Q: The target is the flagellar basal body rod protein FlgC from Rhodospirillales.

Target sequence: MNDLKAAMHASASGLHVQGVRQRIISENLANAASTGSVPSEDPYQRKVLTFRNMLDEATGAMTVEVARVGRDTRTDFETRYDPSHPAADENGYVKLPNVNRLVEIADMKEASLTSEALTKSQQSAYEMLSKIYDLLNSR

Starting binder: MKKEVMKEVKRFLSNLEKAEKEYLIVLTKPGVGMKEEREARKQVLKDIEEAKKELLRKVKAII

A: All structures and binding effects discussed here are computed, not measured.

Q: What does I48P do in the binder's second helix?

A: I48 rests against target S121. Proline is predicted to weaken binding greatly, and the mutant cannot be placed reliably on the target. Proline lacks a backbone amide hydrogen, so it probably disrupts the helix.

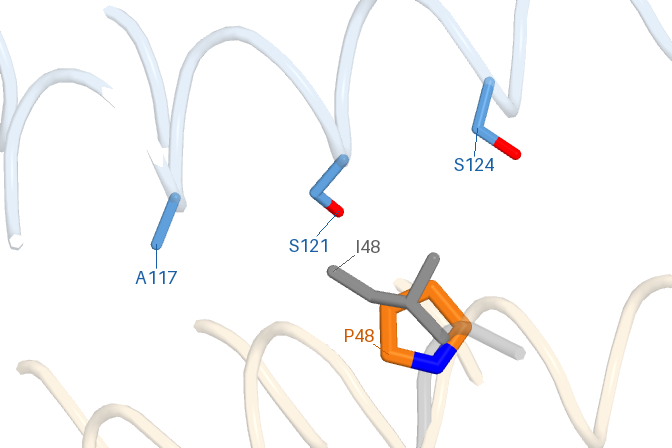
I48P near target A117, S121 and S124, with the old side chain gray, the new one orange and target residues blue. Only one of the repeated predictions is pictured each time, with dashes for its possible hydrogen bonds; the text follows the consensus of the predictions, so the two can differ.

Q: What about R41A, in the same helix?

A: R41 forms a salt bridge with target E110 and lies against target L113 and A117. The predicted loss is large, and no dependable binding arrangement emerges. Alanine likely offers too little, having neither the charge nor the reach of arginine.

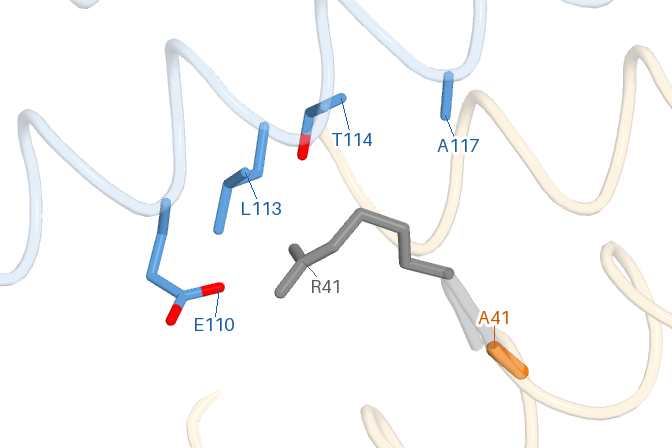
R41A overlaid on the template's pose, with target E110, L113 and A117.

Q: And L27I together with L55F?

A: L27, in the first helix, only grazes target F51 and T114, while L55, in the second, meets target M128 and I132. Predicted binding is much weaker. I27 still brushes F51, and F55 keeps both partners. The new shapes may fit less well, but the contacts single out neither mutation.

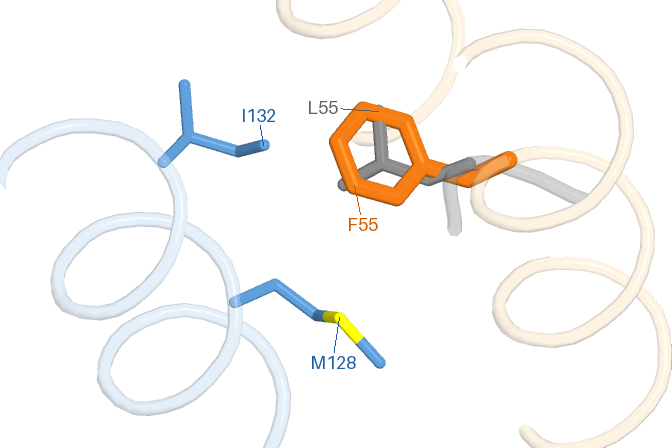
L55F beside target M128 and I132.

Q: How do F12Y and L24Q fare in the first helix?

A: F12 touches target A125 and M128, and L24 touches target A10 and V64. The pair is computed to be highly unfavorable. Y12 retains only M128, Q24 retains only V64, and binder E20 loses its hydrogen bond to target S121. Polar groups probably suit these nonpolar patches poorly, though either mutation could be responsible.

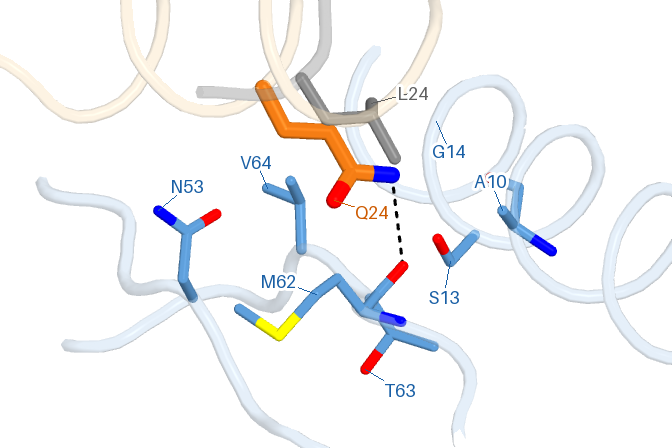
L24Q among target A10, M62 and V64.

Q: Suppose E17S is combined with I48M?

A: E17, in the first helix, contacts target A6 and A7 near the like charge of target D3, and I48 meets target S121. This mutant gives a large predicted loss. S17 has no lasting contact, while M48 still reaches S121. Serine may be too short or methionine an awkward fit, but their effects cannot be separated.

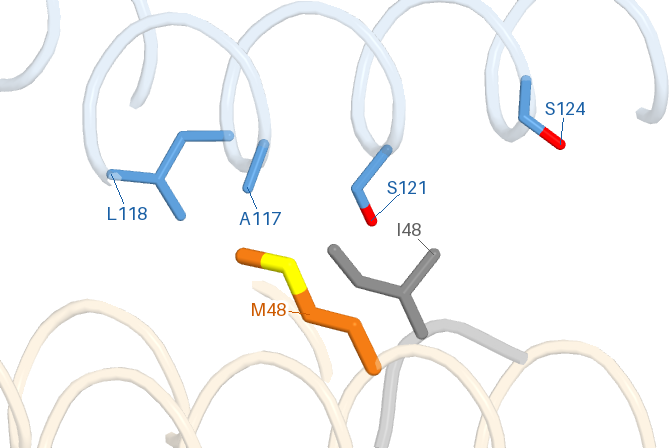
I48M with target A117, S121 and S124.

Q: What happens on reversing a charge with R41E?

A: R41 pairs with target E110 and leans on target L113 and A117. The reversal is predicted to weaken binding sharply. The binder shifts, and E41 forms a salt bridge with target R21 and a hydrogen bond with target Q18. Binder F12 loses target M128, and binder L16 loses target A125. Repulsion from E110 plausibly drives the rearrangement.

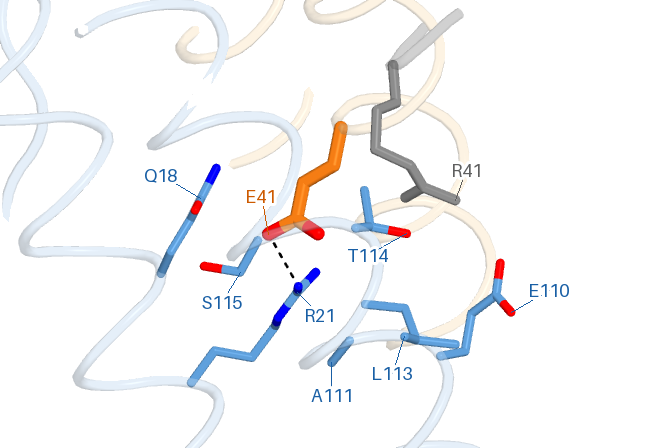
R41E among target Q18, R21, E110 and T114.

Q: What does L24A do on its own?

A: L24 sits against target A10 and V64. With alanine, predicted binding is far weaker. A24 keeps only V64, the pose moves, and binder L13 and L16 lose target L4 and A125, respectively. Leucine's nonpolar bulk seems to help seat the first helix, which also fits the mutant containing L24Q.

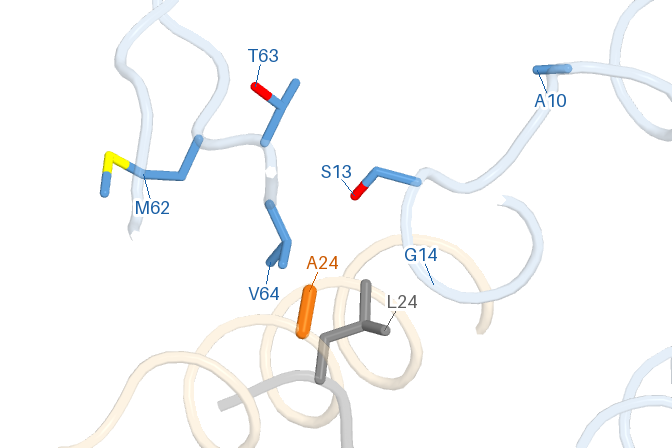
L24A near target A10, M62 and V64.

Q: How about S14N with E37H?

A: S14, in the first helix, skims target D3. E37, in the second, forms a salt bridge with target R21 but lies near the acidic target residues D107 and E110. The pair is computed to be favorable and becomes the template. N14 still only skims D3, and H37 makes slight contact with E110. Binder K10 gains a salt bridge to D3, while binder R38 loses its bridge to E110. Reduced repulsion may help, although this mutant alone cannot assign the credit.

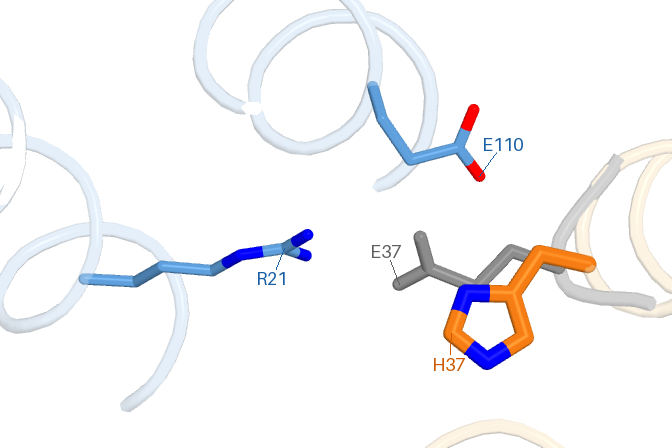
E37H with target R21 and E110.

Q: What if H37E restores the glutamate while N14 stays?

A: H37 has only its glancing contact with target E110. Reverting it brings a large predicted loss, so histidine stays. E37 regains the bridge to target R21 and hydrogen-bonds to target T114, but is again close to target D107 and E110, and binder K10 loses target D3. Histidine is favored in this background, possibly because it avoids crowding negative charges.

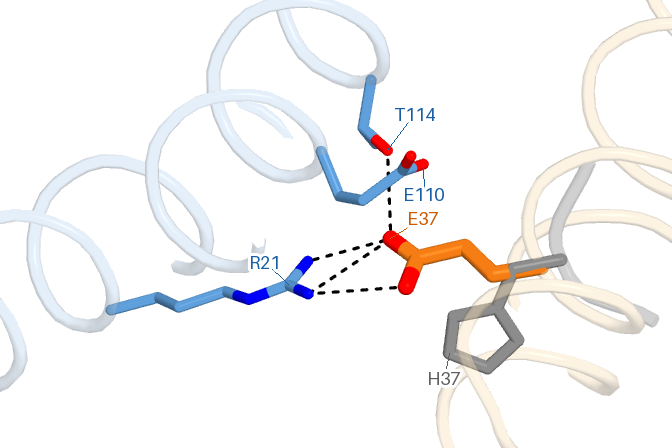
H37E beside target R21, E110 and T114.

Q: Back in the first helix, what does E17I do?

A: In this template, E17 touches target A7. Isoleucine is predicted to strengthen binding and is carried forward. I17 keeps A7 and adds target D3, G60 and A61. A branched nonpolar side chain probably fills the space among these small residues without placing an acid near D3.

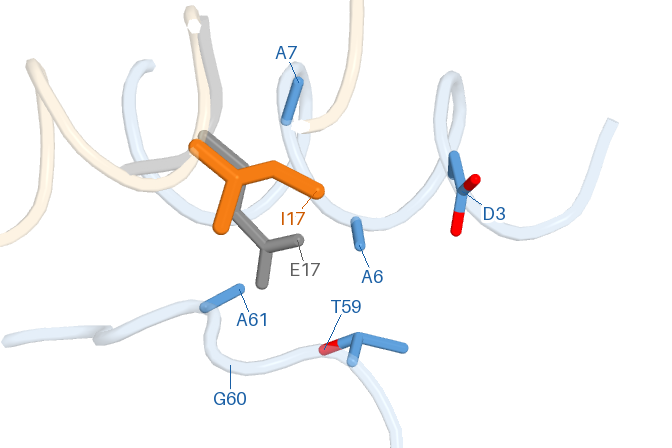
E17I among target D3, A7, G60 and A61.

Q: And R41L with I62Q?

A: R41 bridges to target E110 and contacts target L113 and A117, whereas I62, at the end of the second helix, has no consistent partner. Predicted binding is much weaker, and the binder's placement becomes uncertain. A role for I62Q cannot be excluded, but the alanine and glutamate results suggest that losing arginine is the problem.

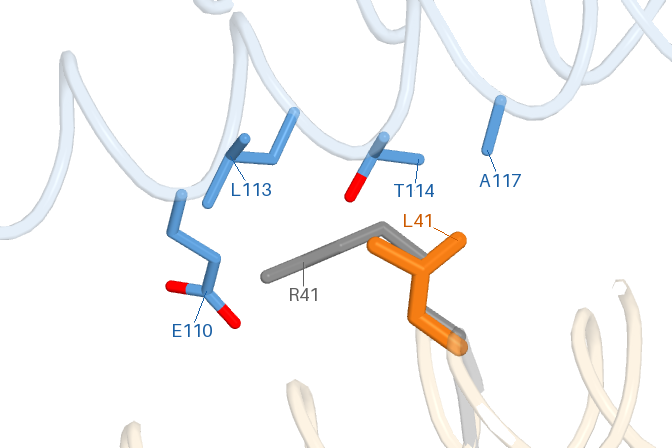
R41L with target E110, L113 and A117.

Q: What does H37E do with I17 present?

A: H37 again just brushes target E110. Here the mutation is a predicted gain, and E37 joins the template. It forms the salt bridge to target R21, while binder M34 gains contact with E110 and binder R38 recovers its bridge to it. The like charges of target D107 and E110 remain close. Both bridges also appear in the earlier reversion, so these contacts do not explain the opposite outcomes. The backgrounds differ only at binder position 17, which suggests that the two positions are coupled.

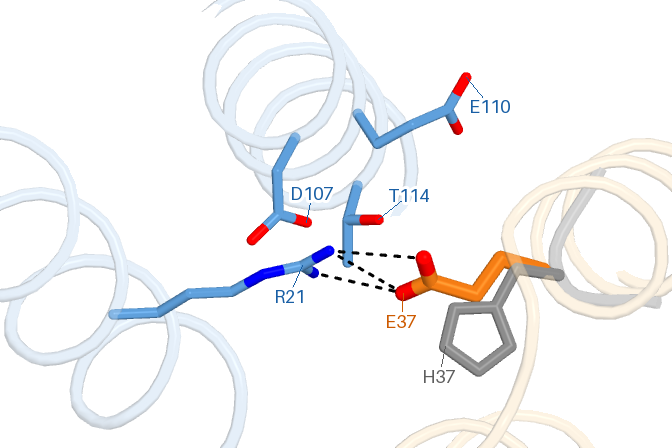
H37E near target R21, D107, E110 and T114.

Q: How does the second helix respond to K52P with L55A?

A: K52 forms a salt bridge with target E127 and lies along target S124 and M128, while L55 touches target M128 and I132. The combination is computed to be strongly unfavorable. Both new residues keep only M128. Helix distortion, the missing bridge and reduced nonpolar contact could all contribute.

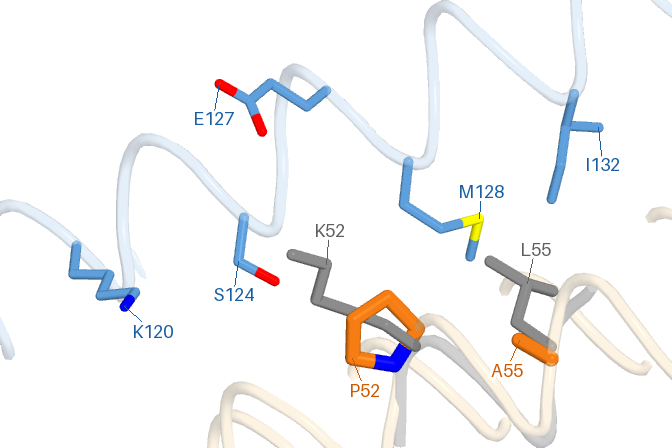
K52P and L55A with target S124, E127, M128 and I132.

Q: What about I17S with K52Y?

A: I17 nestles among target D3, A7, G60 and A61, and K52 engages target S124, E127 and M128. The predicted loss is large, with no trustworthy pose to inspect. Serine presumably gives up packing and tyrosine the charge pairing, in unknown shares.

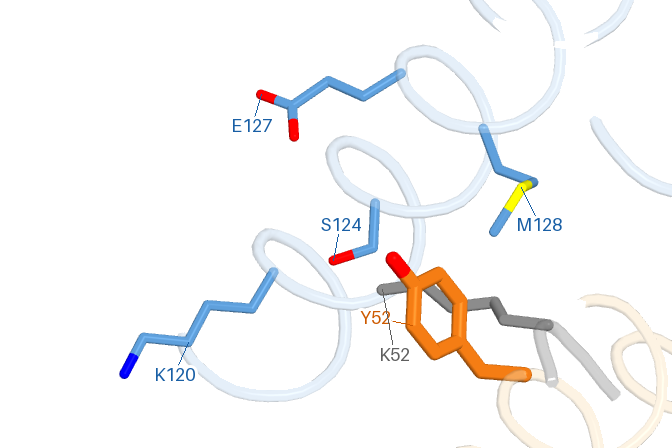
K52Y beside target K120, S124, E127 and M128.

Q: What is the effect of E49Y?

A: E49, in the second helix, makes a salt bridge with target K120. Tyrosine is predicted to weaken binding substantially. Y49 finds no stable partner, so the mutation likely gives up a useful charge pair for nothing in return.

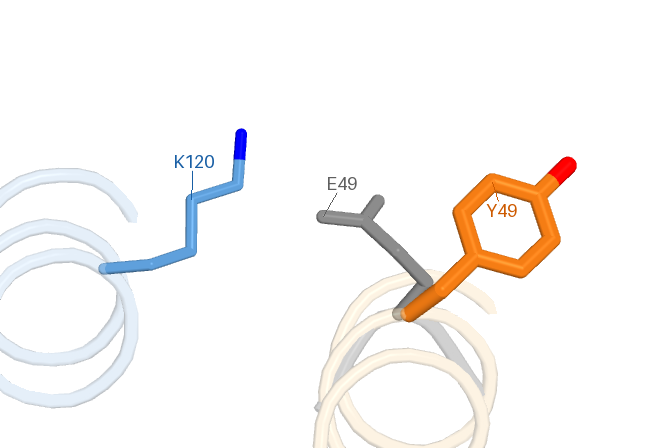
E49Y with target K120.

Q: And L13R in the first helix?

A: L13 lies against target M1, D3 and L4. Arginine is computed to be very unfavorable. R13 touches target A7 instead, the binder shifts, and its V9, F12 and L16 lose target I132, M128 and A125, respectively. Despite the nearby acid, this site appears to prefer a nonpolar side chain.

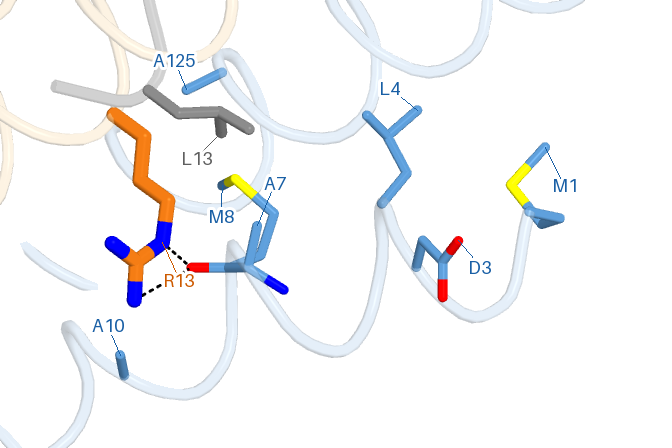
L13R among target M1, D3, L4 and A7.

Q: Which design is best overall?

A: It is the template carrying S14N and E17I, with position 37 back at glutamate. Its predicted binding is far stronger than the starting binder's, and its interface is modelled with confidence.

Final binder: MKKEVMKEVKRFLNNLIKAEKEYLIVLTKPGVGMKEEREARKQVLKDIEEAKKELLRKVKAII

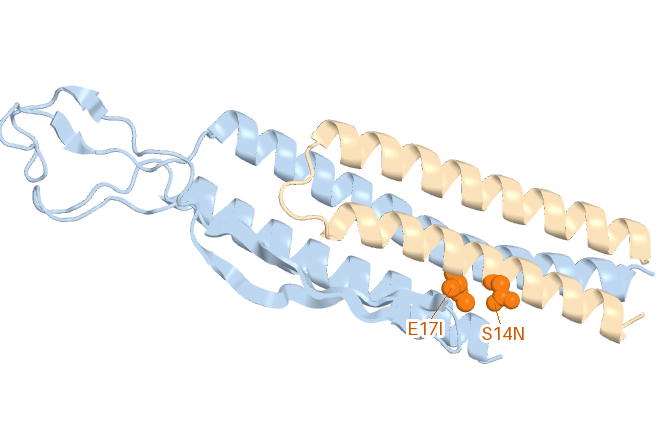
The whole final complex, with the target pale blue, the binder pale orange and the side chains that differ from the start as orange spheres.

Q: What does this target want from a binder?

A: The predictions favor nonpolar side chains on the binder's first helix: L13 against target M1 and L4, I17 against target A7, G60 and A61, and L24 against target A10 and V64. Binder F12 and L55 cover the patch around target M128, although neither is changed alone. N14 has no demonstrated benefit of its own.

On the second helix, they favor complementary charges: binder R41 with target E110, binder E49 with target K120, and probably binder K52 with target E127. Binder position 37 depends on context, with histidine preferred alongside E17 and glutamate alongside I17. The predictions argue against putting proline in this helix, removing the salt bridges at 41 and 49, and placing small or polar residues at the nonpolar anchors.